# A minibinder interface with a plant UDP-glycosyltransferase domain

The target was a UDP-glycosyltransferases domain-containing protein from Thalictroideae.

Target sequence: METLPIAKKPHAVCIPLPFQSHINAMLKLAKLLHSKGFHITFVYTEFNHERVLISRGPDSLNGLPDFRFRTIPDGLPPCDINAPQDILTLLDSITKHGLVLVRNLIAKLNDESSTSSSDPPVSCIVSDSIMSCTVEAAGELGIPQVLLWPMSVSVLMIYLHHQLIMEKDLFPLKGI

Starting binder sequence: MSEAVRERLATARRIVDALRDAAKDDRDDIALVYEFRAYPYEPPGTGKPYLVHELKVTLSDDDDEDDVRVYIPVPLN

This is the structural model for those sequences.
């Protein structure tokens, strides 16, 4: 029998709701955690990643050895990079595809960790609470989740209860 | 208490401590207003208890400040 945990560098995967104000807030939190010794993986959609490169230059997302940027597709058909994405269409795509995409990214990160001593395994998910797919991903991995939420804890816990209902019932519920 | 629950709580504590320590550092690019509560919560009818850590964080940059609540709900089963 072996006693854990070992005090390793924690690795937070930061997943904002992919709108600018939410991305900005998550980035500030990611920088704070990084300043306190966290390895950071910050997740953009491919669409938002390209927009950042266009607006800030091709080197703007080079990152640091312990603050890295990764992407997931948003599941939408190709669109004008200079036009805003439709909010309802994007949220619908995230609801349909987000869990698989997040699960695959984290699995890839953990695979890379197993072959590199400098890359810690994923320790927690830091996400916008509206990114409901991340709740299931964190649960599957048995790791804690940090949720950014502008509302009361009662509303958050209704949201978590909603997720449990969706896992076990015959009547799907719409998220907020 | 199971080992899995103990590990989740230890990880959550590390995150909370990181936020608390940042609040003490007087950083120019991050200004923190800290509010901490750790409390049990079980959503009604679920049988699924959590220990919830709650913090309020003010995040600043050159142009604005964001007040953000941070919740770390740790399942206890």
């Amino acid at each position: 029998m072996e006693t854990l945990p070992i005090a390793k560098k924690p690795h937070a995967v930061c997943i904002p709701l992919p709108f600018q104000s939410h991305i900005n807030a998550m980035l500030k939190l990611a920088k704070l955690l990084h300043s306190k010794g966290f390895h950071i993986t910050f997740v953009y959609t491919e669409f938002n990643h390209e927009r950042v490169l266009i607006s800030r230059g091709p080197d703007s997302l080079n990152g640091l050895p312990d603050f890295r940027f990764r992407t997931i597709p948003d599941g939408l058909p190709p669109c004008d990079i200079n036009a805003p994405q439709d909010i309802l269409t994007l949220l619908d795509s995230i609801t349909k595809h987000g869990l698989v995409l997040v699960r695959n990214l984290i699995a890839k990160l953990n695979d890379e960790s197993s072959t590199s001593s400098s890359d810690p395994p994923v320790s927690c998910i830091v996400s916008d609470s509206i990114m409901s797919c991340t709740v299931e991903a964190a649960g599957e991995l048995g790791i804690p989740q940090v949720l950014l939420w502008p509302m009361s804890v009662s509303v958050l816990m209704i949201y978590l209860h909603h997720q449990l209902i969706m896992e076990k019932d015959l009547f799907p519920l719409k998220g907020i | 208490m199971s080992e899995a629950v103990r590990e989740r709580l230890a990880t959550a504590r590390r995150i909370v401590d990181a936020l608390r320590d940042a609040a003490k550092d007087d950083r120019d690019d991050i200004a923190l207003v800290y509010e901490f509560r750790a409390y049990p919560y079980e959503p009604p009818g679920t049988g699924k208890p959590y220990l919830v850590h709650e913090l309020k964080v003010t995040l600043s940059d050159d142009d604005d400040e964001d007040d953000v609540r941070v919740y770390i709900p740790v399942p206890l089963n």

Every structure and binding outcome described here came from computation, not measurement.

## Helix 1 and strand 4

The first round introduced L19K+D66P into the binder. L19, in helix 1, grazed target L29 and L32, while D66, in strand 4, had no lasting contact. The variant showed far poorer predicted binding than the starting design and was discarded. It could not be placed reliably on the target. A charge beside two leucines and a proline in a strand were both plausible causes.

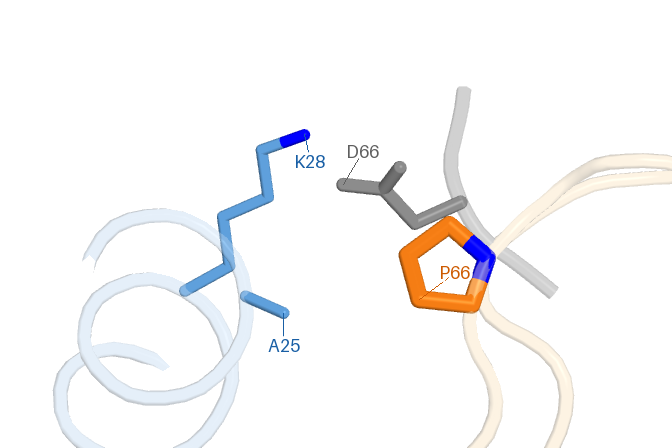
D66P overlaid on the earlier pose near target A25 and K28, with the old side chain gray, the new one orange and target residues blue. Each close-up shows one of several predicted models, with close polar atoms joined by dashes; the text counts only contacts that most of the models share.

The second round combined D66E+Y71R in strand 4, where D66 lacked a steady partner and Y71 shared a backbone hydrogen bond with target L147. Placed in the starting design, the pair seemed highly unfavorable to predicted binding and was dropped. No dependable complex emerged. Since arginine can form the same backbone bond, the tyrosine side chain may have mattered, although D66E could not be excluded.

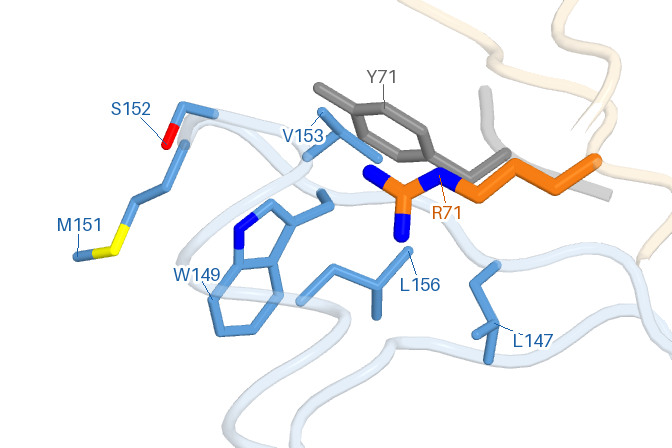
Y71R overlaid on the earlier pose, with target residues including L147, W149 and M151.

The third round tested A12G, at a helix 1 position with no persistent target contact. Following this mutation, the modelled complex showed improved binding, and the variant became the best design so far. G12 made no steady contact either, but binder D67 gained a backbone hydrogen bond with target M151. Glycine usually destabilizes helices, and the local contacts did not explain the benefit.

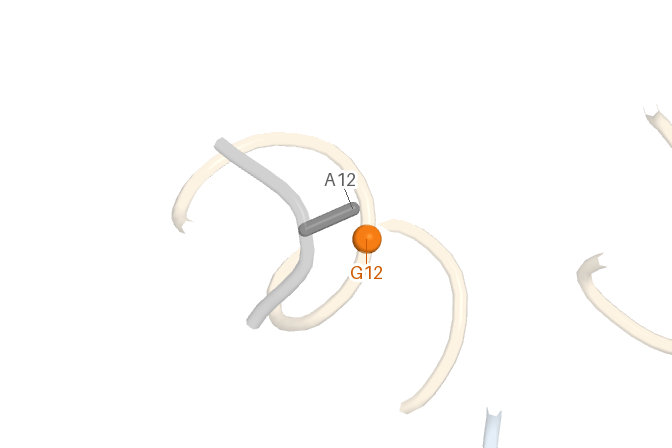
A12G, with no target residue near enough to be drawn.

## Strand 4 along target residues 145–151

Round four applied R69E+I72M. The R69 backbone had paired with target W149, and I72 had rested against target V146. This form was predicted to perform much worse than the best design so far and was not kept. Its position on the target was uncertain. Either the charge reversal or the loss of a β-branched, strand-favoring residue could have weakened the pairing.

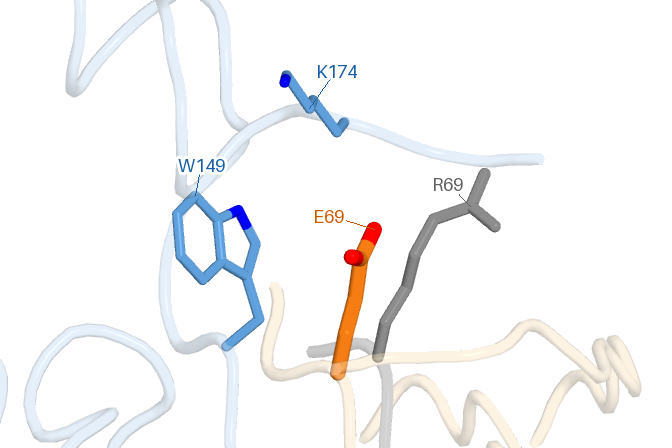
R69E beside target W149 and K174.

Round five examined Y71E alone. Besides its backbone bond to target L147, Y71 now lay against target F171. Compared with the best design so far, the binder carrying Y71E showed a loss of predicted affinity, so tyrosine stayed. E71 bonded to the backbone of target Q145 instead and did not retain the F171 contact. Binder D67 lost its bond to target M151, and helix 1 lost contacts with target I143 and F38. The aromatic ring probably helped seat the strand on a nonpolar surface ill suited to a carboxylate.

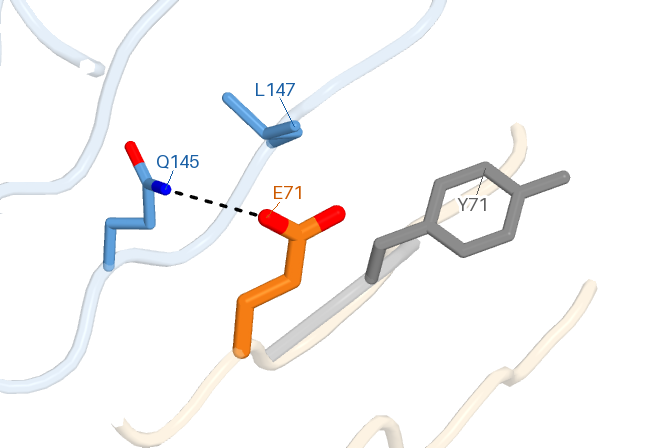
Y71E near target Q145 and L147, with the old binder overlaid on the new pose.

## Helix 1, strand 4 and the preceding loop

Round six paired R8K+D64I. In helix 1, R8 had hydrogen-bonded to the backbone of target G142 and leaned on I143 and P144; binder loop residue D64 had formed a salt bridge with target K28. The variant showed much poorer computed binding and was rejected. K8 merely touched target G142, I64 found no steady partner, and the binder shifted, losing further contacts with target K28 and L148. Removing either polar anchor might have allowed the movement.

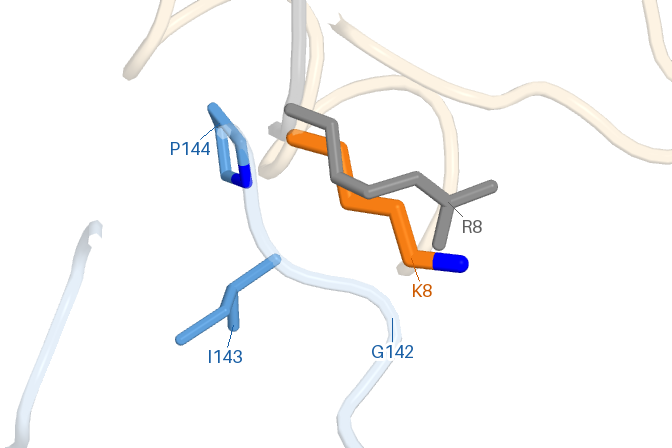
R8K beside target G142, I143 and P144.

Round seven brought E7D+I72P. Helix residue E7 had no regular partner, whereas I72 contacted target V146. In the best design so far, these mutations appeared strongly unfavorable to predicted binding and were left out. No credible binding geometry was found. Proline was the likelier cause, as it lacks an amide hydrogen and distorts strands, but it was not tested alone.

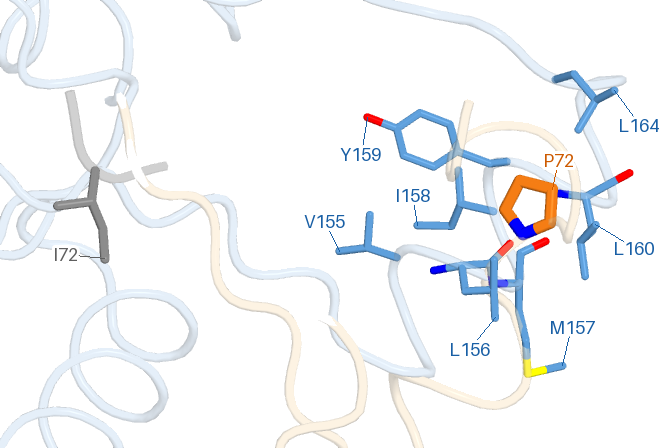
I72P overlaid on the earlier pose, with target V155 through L160 and L164.

In round eight, D67E+Y71R altered two residues whose backbones paired with target M151 and L147, respectively; Y71 also touched target F171. After these mutations, the complex showed severely impaired binding in the prediction, and the variant was set aside. Its contacts could not be assigned with confidence. The result was consistent with a need for the ring at position 71.

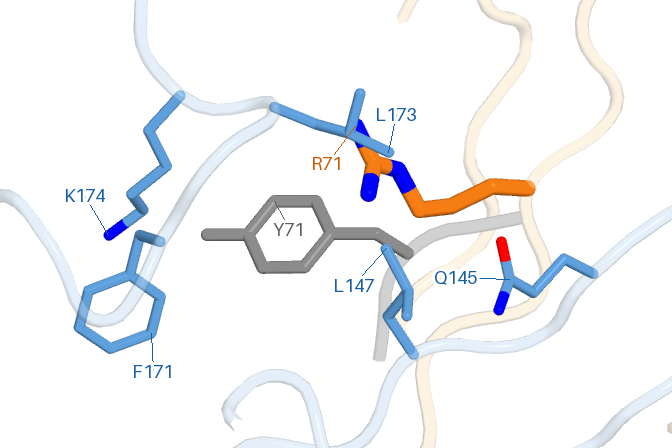
Y71R overlaid on the earlier pose, with target residues including L147, F171 and K174.

Round nine introduced R8E+P75Y around one target loop: R8 had engaged target G142, I143 and P144, and P75 had brushed the latter two. This form performed far worse in the computation than the best design so far and went no further. No reliable pose remained. A glutamate side chain cannot donate arginine's hydrogen bond, and tyrosine may have crowded the loop.

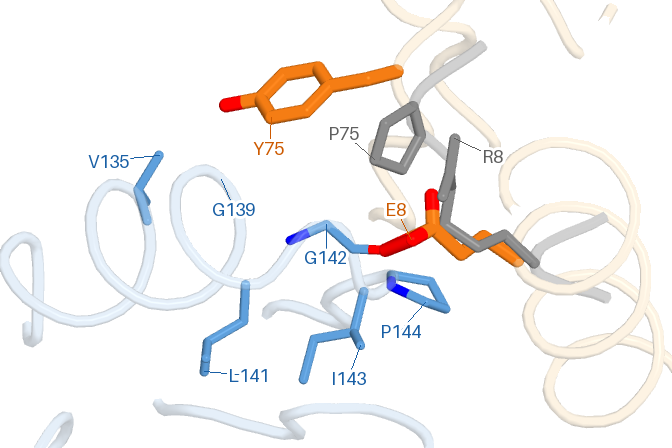
R8E+P75Y near target residues including G142, I143 and P144.

Round ten tested D21E+Y71E. Helix residue D21 had lightly touched target K36, while Y71 engaged target L147 and F171. Relative to the best design so far, this binder showed a large loss of expected affinity and was discarded. It had no well-defined placement. Y71E, already harmful alone, probably contributed, but contacts could not establish what D21E added.

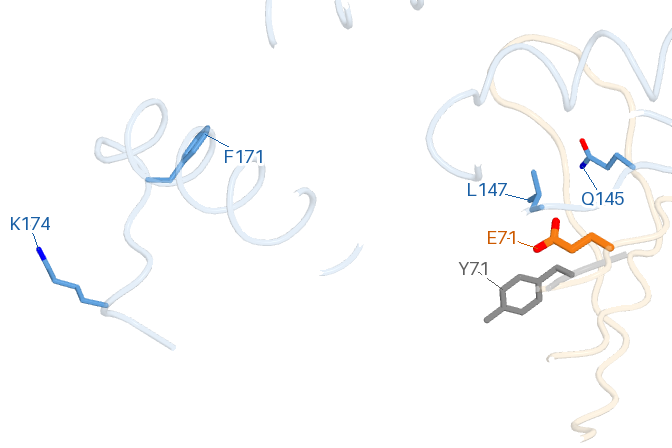
Y71E beside target Q145, L147, F171 and K174.

Round eleven combined R14Y+Y71V. R14, in helix 1, had lain against target P10 and F38, and Y71 against target F171. The variant showed far poorer predicted binding and was not retained. Y14 only skimmed target I6 and F38; V71 kept the backbone bond to target L147 but lost F171. The binder moved, giving up contacts with target I143, P144 and W149. Backbone pairing thus seemed insufficient to hold the pose, though either mutation could have been responsible.

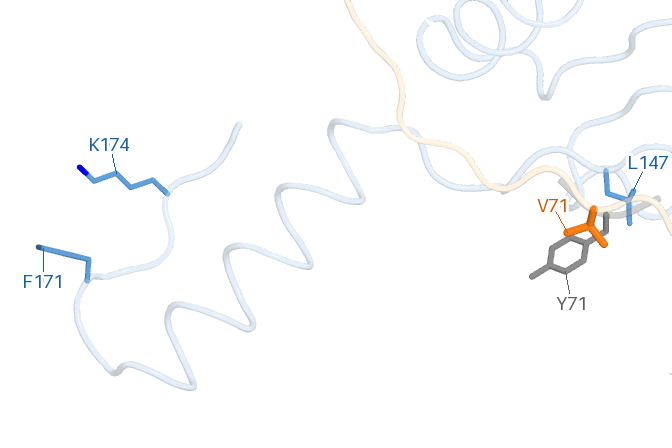
Y71V beside target L147, F171 and K174.

## The surface around target W149 and M151

Round twelve placed R69L+P73R in strand 4. R69 had bonded to target W149 through the backbone, and P73 had touched target L173. Added to the A12G design, the pair seemed favorable to predicted binding and was carried forward. L69 preserved the backbone bond and also nestled against target W149 and M151, while R73 formed a new backbone bond with target Q145. Elsewhere, contacts with target G139, A25 and G142 appeared as others with I143, C124 and L29 lapsed. Leucine plausibly suited the nonpolar patch, and replacing proline freed an amide for strand pairing, but the contributions were not separated.

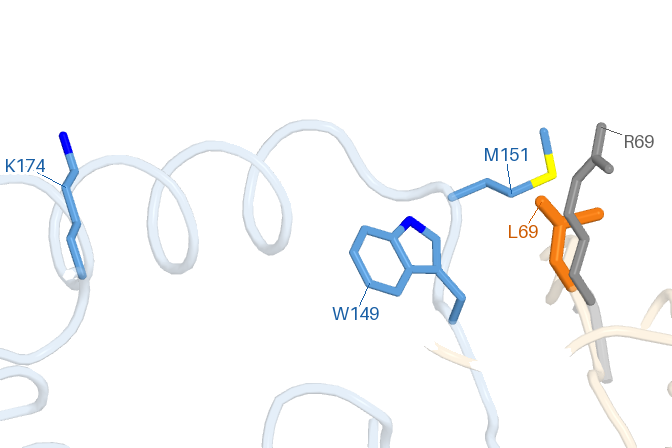
R69L beside target W149, M151 and K174.

Round thirteen applied P40D+D67E. P40, in strand 2, had no stable target contact, whereas D67 both touched target M151 and bonded to its backbone. Following these mutations, the modelled complex showed improved binding, and both joined the best design so far. D40 remained without a partner and E67 only grazed M151, so the contacts offered no explanation. The result did suggest that D67E had not been the main problem in round eight.

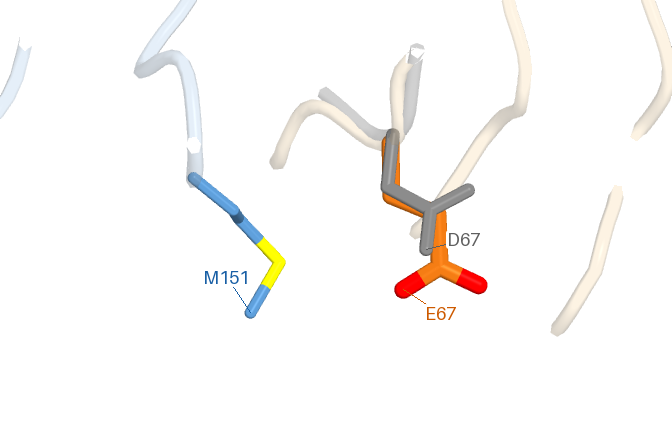
D67E beside target M151.

Round fourteen introduced D66E+Y71K. D66 had no consistent contact; Y71 paired with target L147 and now sat against target W149 and P172. This form was predicted to perform worse than the best design so far and was dropped. E66 found no partner, and K71 kept only the backbone bond. Contacts with target K28 and P144 were gained, but others with K36, L29 and P150 were lost. Missing aromatic packing was again a likely factor.

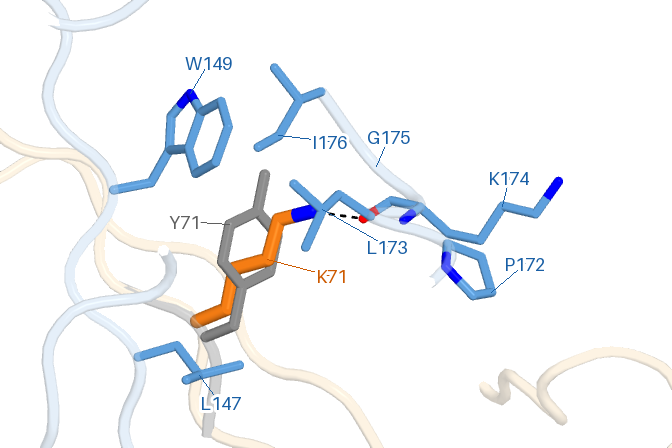
Y71K among target residues including L147, W149 and P172.

Round fifteen tested S60V+L69R. S60, in strand 3, had made glancing contact with target K28, and L69 had covered target W149 and M151. In comparison to the best design so far, this binder showed a loss of predicted affinity, and neither mutation was kept. V60 gained a backbone hydrogen bond to target K28, while R69 retained its strand pairing without the side-chain packing. Contacts with target L29, L32 and K36 also lapsed. The reversal supported a role for leucine at position 69, although S60V confounded the comparison.

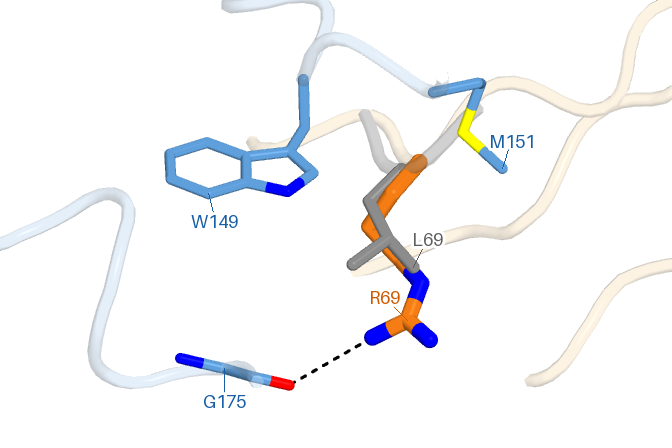
L69R beside target W149, M151 and G175.

## The interface as a whole

The best design overall came from round thirteen and carried A12G+P40D+D67E+R69L+P73R. It had a confidently modelled interface and was predicted to bind far better than the start.

Its sequence was: MSEAVRERLATGRRIVDALRDAAKDDRDDIALVYEFRAYDYEPPGTGKPYLVHELKVTLSDDDDEDEVLVYIRVPLN

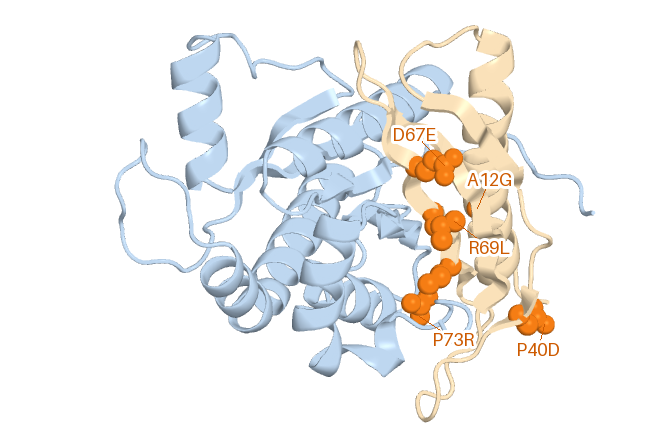
The whole final complex, with the target pale blue, the binder pale orange and side chains differing from the start as orange spheres.

The predictions favored a strand whose backbone at binder positions 69, 71 and 73 paired with target W149, L147 and Q145. They preferred leucine at 69, against target W149 and M151, together with arginine in place of proline at 73. Tyrosine at 71 was the most consistent preference, since every variant replacing it fared worse, though only Y71E was tested alone. Nonpolar V68, I72 and P75 completed the strand's contacts with target P150, V146 and G142–P144, respectively.

On helix 1, the favored design presented nonpolar I15, A18, L19 and A22 to the target patch around L32, L33 and F38, with arginines at 8 and 14 against target P144 and P10. Acidic binder residues met target lysines: D21 and D25 with K36, D61 with K28, and E54 with K174. The predictions also favored G12 and the D40 and E67 pair, for reasons the contacts left unclear. Mostly on the evidence of paired mutations, they argued against proline at 66 or 72, charge at 19, 69 or 71, and replacement of R8, R14 or D64.